# Side-chain swaps in a minibinder against a LysR family regulator

The target is a LysR family transcriptional regulator from Bacteroidota.

Target sequence: MAGSKGSKYYDTFLHYTVWLENRSTGRVVDEQLFRLLKAVEESGSLTSAADSLDLSYRKAWGDLKKASELLGFPLVETTRGGKEGGHTRLTTDGRELVQAMEELREDITLAIHRVTKKFFHKINH

Starting binder: DEDDAEDAKYPHLGGVQLTLVNPEDPSVKASATFPTYKGATQEQIERKTSKALNKAFEGYKKVRAQ

Computed backbone of the complex, before any changes:
């Protein structure tokens, strides 16, 4: 139907992703790494954090190491383990990075909410 | 472009990708990206979001028409 253009856009979905990047190296912290850092903060264990995200320990550790090298500072630190194993926690820099990502996501979510109201109104009229 | 000049001031910044997609035919999709930074104003972020969304929509219309 020639007049039904607006109805076709009612089934169009918008989603977004965010990341942190270094201007010289590109994308450094994607959403999976962000979730990993938060899970480490909550559990105190890289093994538990990786399991919660369906990642191997080796993959999780490798991703953290790569990001730390690209950023130029460590994101996590571990203490030597005894019977219970070691503990992993965010460094001061790592916590600051998580906060920056959280703030970015909040600002983007608000902007998307406000912009999409006007956008979908415009394209459907 | 004022947005480009401001982005150049900061060594670490964020990126955002917006994607329009038909969930019943995911091959009909288009995306656009923009950079941002900590401390950007809400007005700046909304301006970049609107520009990227319109760019993604132009691409989306082309794919949908095929």
């Amino acid at each position: 139907m020639a007049g039904s253009k607006g109805s076709k856009y009612y089934d169009t979905f918008l989603h977004y992703t965010v990341w942190l990047e270094n201007r010289s190296t590109g994308r450094v912290v994607d959403e999976q790494l962000f979730r990993l850092l938060k899970a480490v903060e909550e559990s105190g264990s890289l093994t538990s954090a990786a399991d919660s995200l369906d990642l191997s320990y080796r993959k999780a550790w490798g991703d953290l190491k790569k990001a730390s090298e690209l950023l130029g500072f460590p994101l996590v630190e571990t203490t030597r383990g005894g019977k219970e194993g070691g503990h992993t926690r965010l460094t001061t820099d790592g916590r600051e990075l998580v906060q920056a990502m959280e703030e970015l996501r909040e600002d983007i979510t608000l902007a998307i909410h406000r912009v999409t109201k006007k956008f979908f109104h415009k394209i459907n009229h | 472009d004022e947005d480009d000049a401001e982005d150049a001031k900061y060594p670490h910044l964020g990126g955002v990708q917006l994607t329009l997609v038909n969930p019943e035919d995911p091959s009909v999709k288009a995306s656009a990206t923009f950079p941002t930074y900590k401390g950007a104003t809400q007005e700046q972020i909304e301006r970049k979001t609107s520009k990227a969304l319109n760019k993604a929509f132009e691409g989306y219309k082309k794919v949908r028409a095929q």

Every structure and binding outcome here is computed rather than measured.

## 1. Tyr60→Arg

Tyr60, in the binder's second helix, packs against target Tyr9 and Thr12 and hydrogen-bonds to Thr12. Does predicted binding go down with arginine here?

Yes, it falls sharply, and the starting design remains the running best. Arginine hydrogen-bonds to target Tyr9 but gives up the packing and the link to Thr12, while binder Arg64 loses its bond to the backbone of target Lys8. A flexible, charged chain seems a poor substitute for a flat ring against this loop.

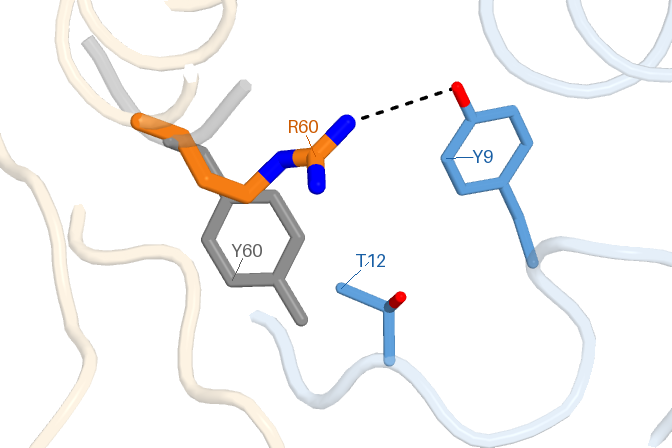
Tyr60→Arg beside target Tyr9 and Thr12, with the old side chain gray, the new one orange and target residues blue. Here and below, any dashes link polar atoms that lie close in one sampled model; the text follows the consensus of the predictions, so the two can differ.

## 2. Lys61→Arg

The next binder residue, Lys61, only grazes target Tyr9. How would binding shift with arginine in its place?

It would probably not shift, so the swap is not kept. Arginine grazes Tyr9 too, and trading one positive side chain for another at the fringe likely changes little.

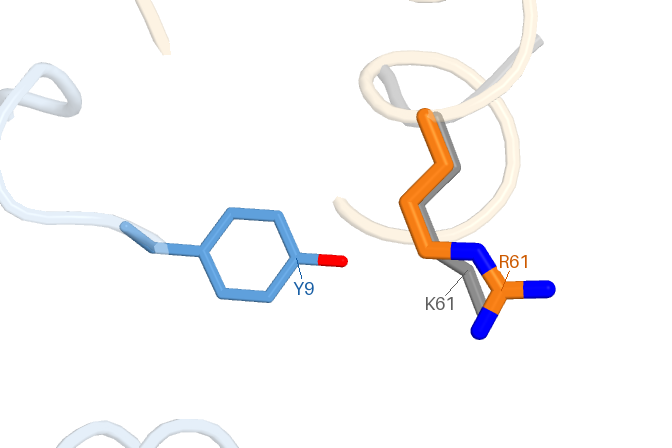
Lys61→Arg near target Tyr9.

## 3. Pro11→Asp/Leu13→Val/Gln42→Phe

The binder's loop residue Pro11 brushes target Glu21, Asn22 and Arg23. Leu13, in its first strand, shares a backbone hydrogen bond with target Glu21, and Gln42, in its second helix, rests on target Leu110. Would you agree that this mutant beats the running best?

The prediction puts them about equal, and the mutant is set aside. Asp11 forms a salt bridge with target Arg23 and Phe42 spreads over Leu110, Ala111 and Arg114, but Val13 lacks the backbone bond. Gains and losses may cancel.

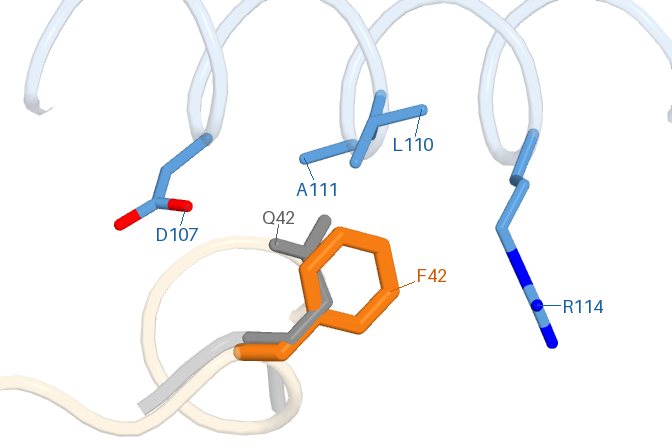
Gln42→Phe with target Asp107, Leu110, Ala111 and Arg114.

## 4. Gly15→Phe/Val21→Glu/Tyr60→Gln

In the binder's first strand, Gly15 pairs backbone to backbone with target Trp19, and Val21 both pairs with and packs on target Phe13. Tyr60 lies against target Tyr9 and Thr12. Do these swaps lower predicted binding?

Yes, steeply, and none is kept. Phe15 adds packing on target Trp19 and Glu21, but the binder's new Glu21 keeps only its backbone bond, and Gln60 hardly reaches Thr12. Either loss of packing could be responsible.

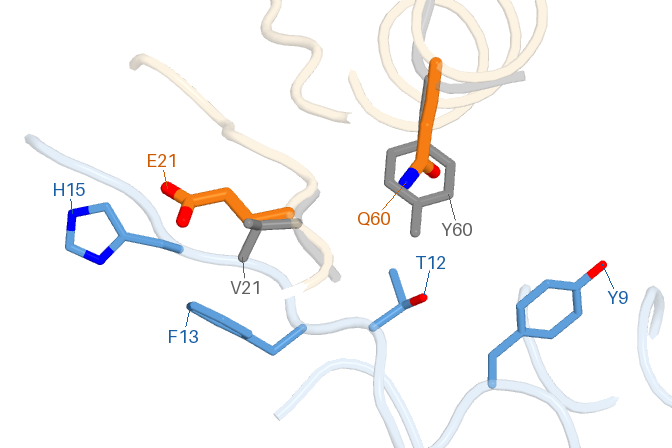
Val21→Glu and Tyr60→Gln with target Tyr9, Thr12, Phe13 and His15.

## 5. Lys38→Phe

Lys38 sits in a binder loop and makes only glancing contact with target Glu103. What would phenylalanine do to binding?

It would probably strengthen it, and this mutant becomes the running best. The ring settles against target Leu20, Ala100, Met101 and Leu104, a hydrophobic patch where strand meets helix. Binder His12 also gains a hydrogen bond to target Asn22, and Gln42 one to the backbone of target Asp107. Covering a greasy surface that lysine left unused is the likely benefit.

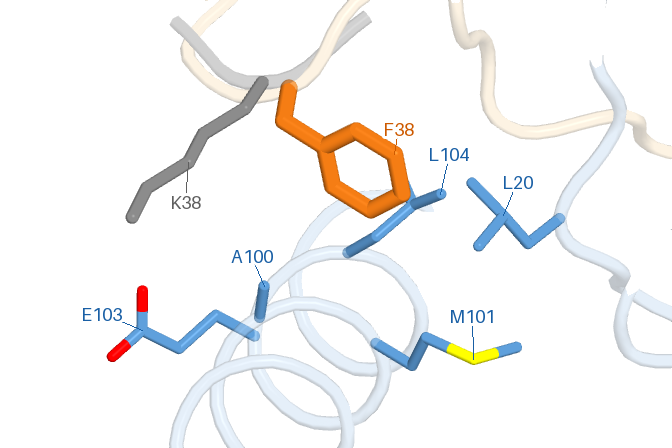
Lys38→Phe with target Leu20, Ala100, Met101, Glu103 and Leu104.

## 6. Pro11→Glu/Gly15→Leu/Val63→Ala

In the running best, Pro11 has a backbone hydrogen bond with target Arg23, Gly15 has one with target Trp19, and Val63, in the second helix, has no lasting target contact. Is it fair to call this mutant the better binder?

Yes, it is predicted to bind better, and all its swaps join Phe38 in the running best. The backbone bonds survive, Glu11 adds a hydrogen bond to target Asn22, and Leu15 packs on target Trp19 and Glu21. Ala63 stays off the interface. Phe38 now reaches target Leu97, though some packing elsewhere lapses. Side chains reinforcing the strand pairing could explain the gain, but no single swap can claim it.

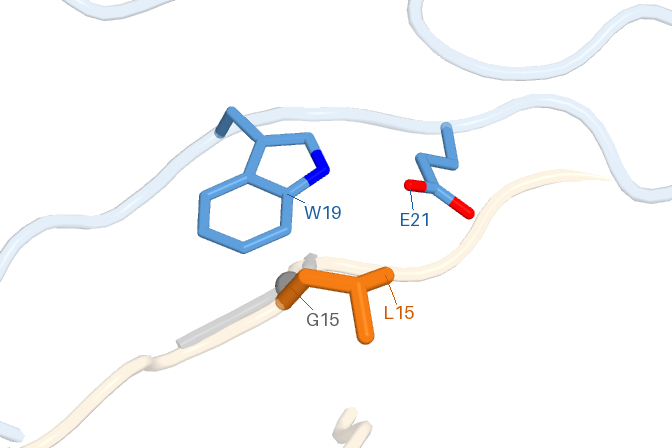
Gly15→Leu with target Trp19 and Glu21.

## 7. Gln17→Lys/Leu18→Met/Thr33→Tyr

Binder Gln17 pairs with the backbone of target Thr17 and lies on Trp19, which Thr33 in the binder's second strand also touches. Binder Leu18 packs on target Ile112. Does modelled binding drop?

No, it stays level, and the running best stands. Lys17 does what glutamine did, Met18 adds target Leu14, and Tyr33 loses its hold on Trp19. These look like small, offsetting changes.

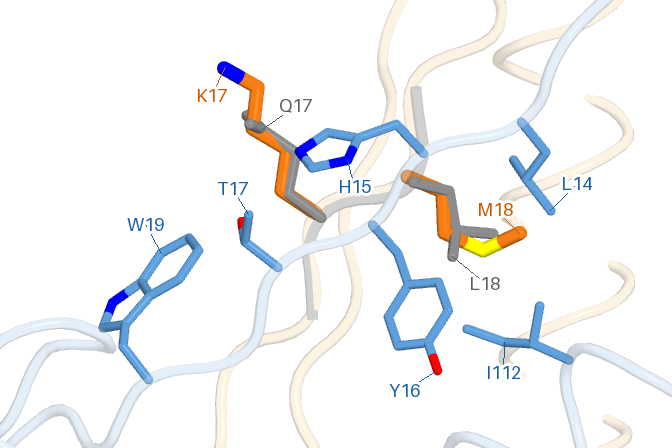
Gln17→Lys and Leu18→Met with target Leu14, His15, Tyr16, Thr17, Trp19 and Ile112.

## 8. Ala8→Val/Glu11→Asn/Leu15→Trp

Ala8, in the binder's first helix, skims target Arg23. Glu11 hydrogen-bonds to target Asn22 and the Arg23 backbone, and Leu15 covers target Trp19 and Glu21. Which way would binding move?

It would likely weaken a great deal, so the mutant is dropped. Val8 makes no steady contact, Asn11 loses the hydrogen bonds, and Trp15 finds only the partners leucine had. Binder Phe38 also slips off target Leu97, and binder Leu20 off target Phe120. Loosening around position 11 is one plausible cause.

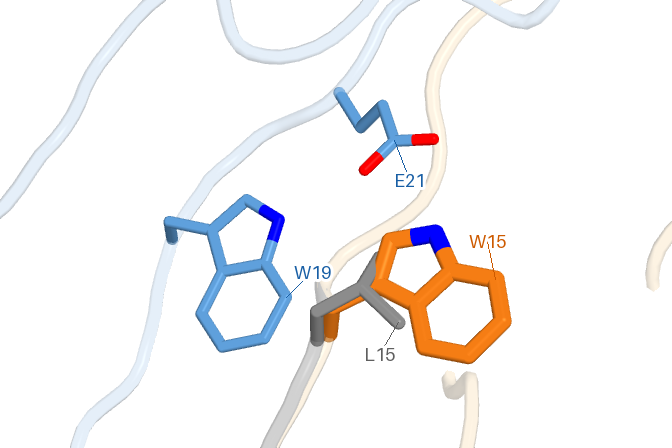
Leu15→Trp with target Trp19 and Glu21.

## 9. Tyr10→Ala/Tyr60→Val/Lys61→Met

The binder's loop residue Tyr10 lightly touches target Arg23, Tyr60 packs on and hydrogen-bonds to target Thr12, and Lys61 grazes target Tyr9. Suppose someone says this mutant improves on the running best. Do you agree?

The prediction disagrees: it binds far worse and is not kept. Ala10 makes a backbone hydrogen bond to Arg23, but neither Val60 nor Met61 holds the target, and binder Glu11 loses its bond to target Asn22. Valine is probably too short to replace the ring, though the other swaps may contribute.

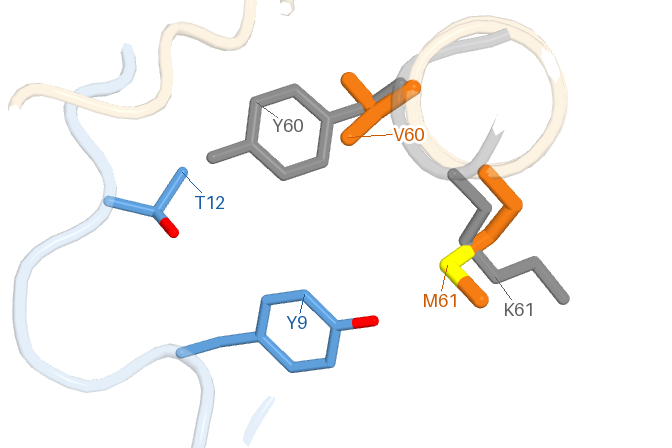
Tyr60→Val and Lys61→Met with target Tyr9 and Thr12.

## 10. Gln17→Arg

Binder Gln17 pairs with target Thr17 and leans on Trp19. Does arginine reduce predicted binding?

No, it holds steady, and glutamine stays. Arginine keeps the same contacts, and approaching the like charge of target Arg27 has no evident cost. This position seems to need little beyond its backbone and a long side chain to lay on Trp19.

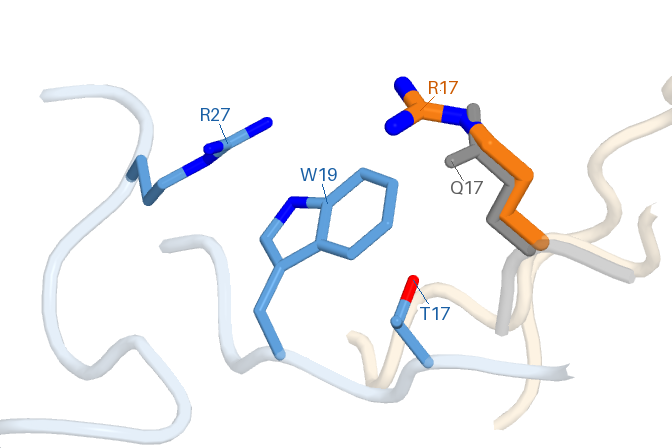
Gln17→Arg with target Thr17, Trp19 and Arg27.

## 11. Glu46→Ile

Glu46, in the binder's second helix, packs on target Ala111 and Val115 and forms a salt bridge with Arg114. How would binding respond to isoleucine?

It would probably stay where it is, and the swap is left behind. Ile46 packs on Ala111 and Arg114, with small gains and losses nearby. The salt bridge appears dispensable, perhaps because nonpolar contact replaces it.

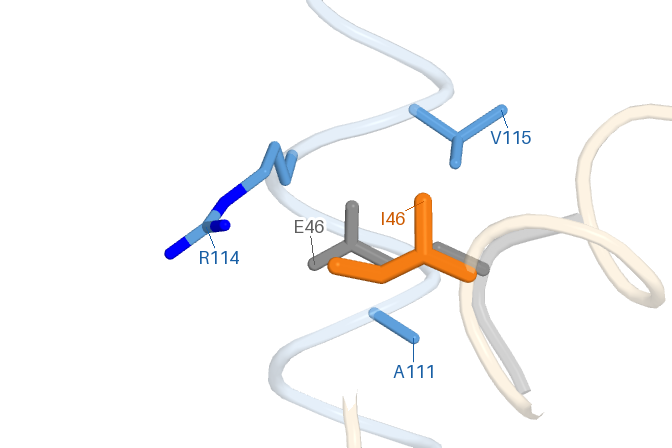
Glu46→Ile with target Ala111, Arg114 and Val115.

## 12. Tyr10→Asp/Gln17→Met/Tyr60→Lys

Binder Tyr10 brushes target Arg23, Gln17 meets target Thr17 and Trp19, and Tyr60 holds target Thr12. Would you back this mutant to outdo the running best?

It is predicted to do far worse and is discarded. The complex cannot be placed reliably, so there are no new contacts to explain the result. Lys60 is a suspect, given how arginine fared there.

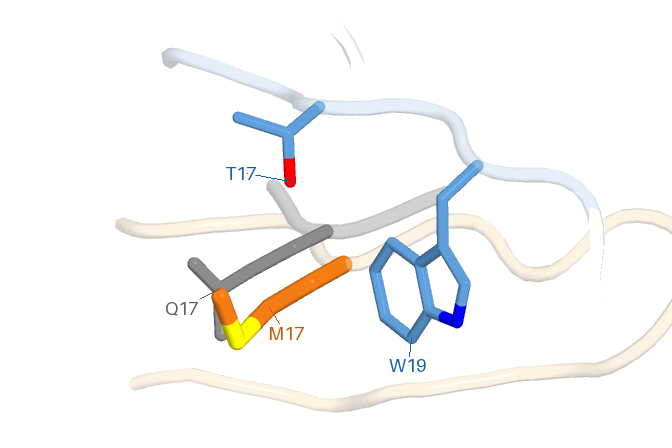
Gln17→Met with target Thr17 and Trp19.

## 13. Val21→Ile

Binder Val21 pairs with the backbone of target Phe13 and packs on that residue. Does a slightly larger side chain cost any predicted binding?

No, it stays about level, and valine remains. Isoleucine preserves both interactions, as one might expect of another branched, nonpolar residue suited to a strand.

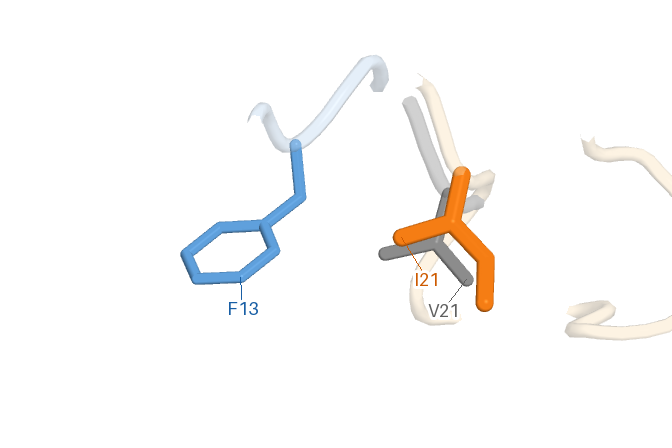
Val21→Ile with target Phe13.

## 14. Ala8→Asn/Gln17→Leu/Tyr60→Leu

Binder Ala8 skims target Arg23, Gln17 lies along target Thr17 and Trp19, and Tyr60 packs on and bonds to target Thr12. What would these swaps do to binding?

It would likely weaken severely, leaving the running best unchanged. Asn8 gains a hydrogen bond to Arg23, Leu17 keeps glutamine's contacts, and Leu60 packs on Thr12 without bonding to it. Packing also lapses between binder Val21 and target Phe13, and binder Leu20 and target Phe120. Nonpolar contact alone may be insufficient at position 60, but this mutant does not isolate that.

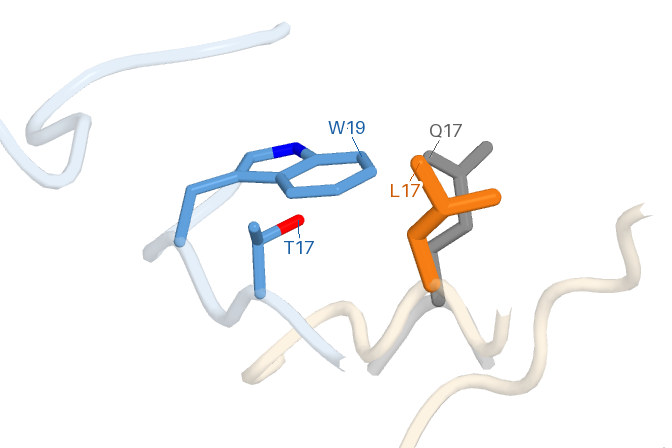
Gln17→Leu with target Thr17 and Trp19.

## 15. Leu15→Phe/Leu18→Phe/Thr49→His

Binder Leu15 covers target Trp19 and Glu21, Leu18 touches target Ile112, and Thr49, in the second helix, packs on target Ile112 and Val115. Is the version with rings at these positions a better binder?

No, it is predicted to bind worse and is not adopted. Phe15 and His49 keep the old partners, while Phe18 leaves Ile112 for target Leu14 and Tyr16, and Phe38 loses target Leu97. The extra bulk may disturb the fit against the target's helix.

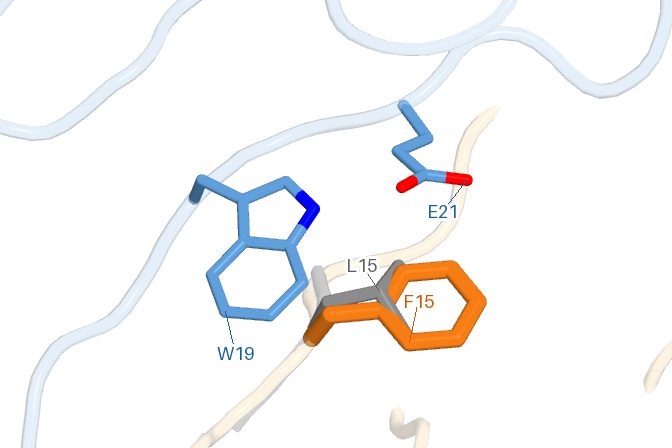
Leu15→Phe with target Trp19 and Glu21.

## 16. Tyr10→Asp/Glu11→Tyr/Phe38→Ile

Binder Tyr10 brushes target Arg23, Glu11 bonds to target Asn22 and Arg23, and Phe38 fills the patch of target Leu20, Leu97, Ala100, Met101 and Leu104. Does computed binding decline?

Yes, heavily, and the swaps are rejected. Asp10 forms a salt bridge with Arg23, and Tyr11 trades its hydrogen bonds for packing on target Leu71, Phe73 and Leu97. Ile38 touches only Ala100, and binder His12 loses target Asn22 and Leu71. Both the emptied patch and the rearranged loop probably matter.

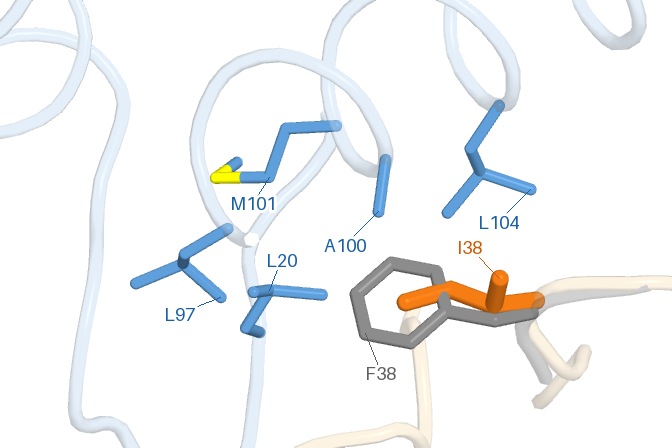
Phe38→Ile with target Leu20, Leu97, Ala100, Met101 and Leu104.

## 17. Leu18→Tyr/Ile45→Met/Lys61→Met

Binder Leu18 packs on target Ile112, Ile45 in the second helix sits on target Ile108 and Ala111, and Lys61 grazes target Tyr9. Where would binding go?

It would likely fall a long way, so nothing carries forward. Tyr18 adds target Leu14, Met45 shifts from Ala111 to Leu104 while keeping Ile108, and Met61 loses touch. Binder Phe38 lets go of target Leu97, and Gln42 of the Asp107 backbone. These modest changes do not fully explain the drop, though a polar hydroxyl among nonpolar residues could be costly.

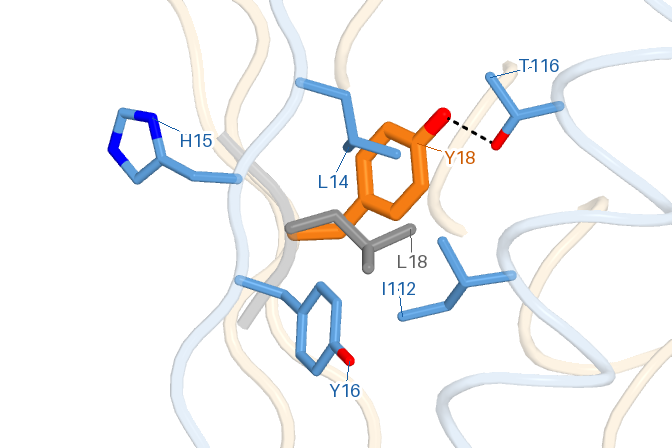
Leu18→Tyr with target Leu14, His15, Tyr16, Ile112 and Thr116.

## 18. Tyr60→Phe

Binder Tyr60 packs on target Thr12 and hydrogen-bonds to it. Would you agree that removing its hydroxyl makes a better binder?

The prediction has them about equal, and tyrosine stays. Phe60 keeps the packing without the hydrogen bond. Since every nonaromatic replacement appears in a much poorer mutant, the ring seems to be what counts.

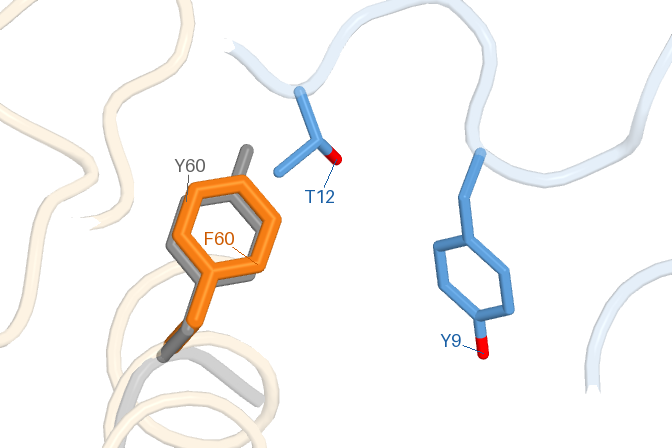
Tyr60→Phe with target Tyr9 and Thr12.

## What the predictions favor

The best design overall is mutant 6, carrying Pro11→Glu/Gly15→Leu/Lys38→Phe/Val63→Ala. It is predicted to bind far better than the start, with a confidently modelled interface.

Final binder: DEDDAEDAKYEHLGLVQLTLVNPEDPSVKASATFPTYFGATQEQIERKTSKALNKAFEGYKKARAQ

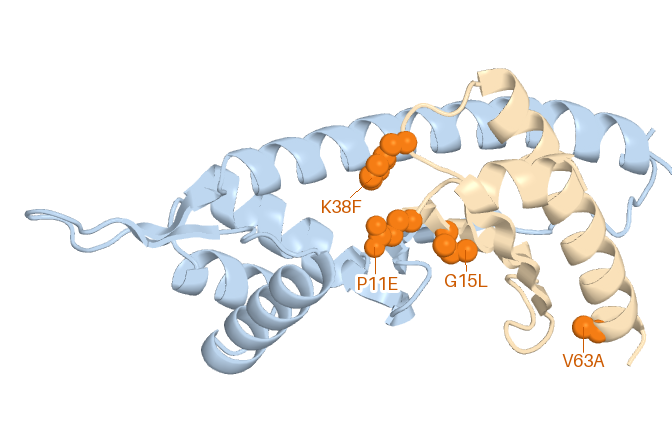
The final complex, with the target pale blue, the binder pale orange and side chains that differ from the start as orange spheres.

The predictions favor a binder strand paired with the target's strand from Phe13 to Glu21. Along it, Leu15 covers target Trp19, valine or isoleucine at 21 meets target Phe13, and Glu11 and His12 hydrogen-bond to target Asn22. Binder Val16, Leu18, Ile45, Thr49, Leu53 and Phe57 supply mostly nonpolar packing along the target's helix from Ile108 to Ile123.

The clearest preferences, each supported by single swaps, are for aromatic rings: phenylalanine at binder position 38, in the patch around target Met101 and Leu104, and tyrosine or phenylalanine at 60, against target Thr12. Positions 17, 46 and 61 tolerate the single swaps tried, and new salt bridges to target Arg23 come with no net predicted gain.

Above all, the predictions argue against losing the ring at 60. On weaker evidence from combined swaps, they also discourage shrinking Phe38, putting a ring at 18 or a charge at 21, and giving up the hydrogen bonds at 11.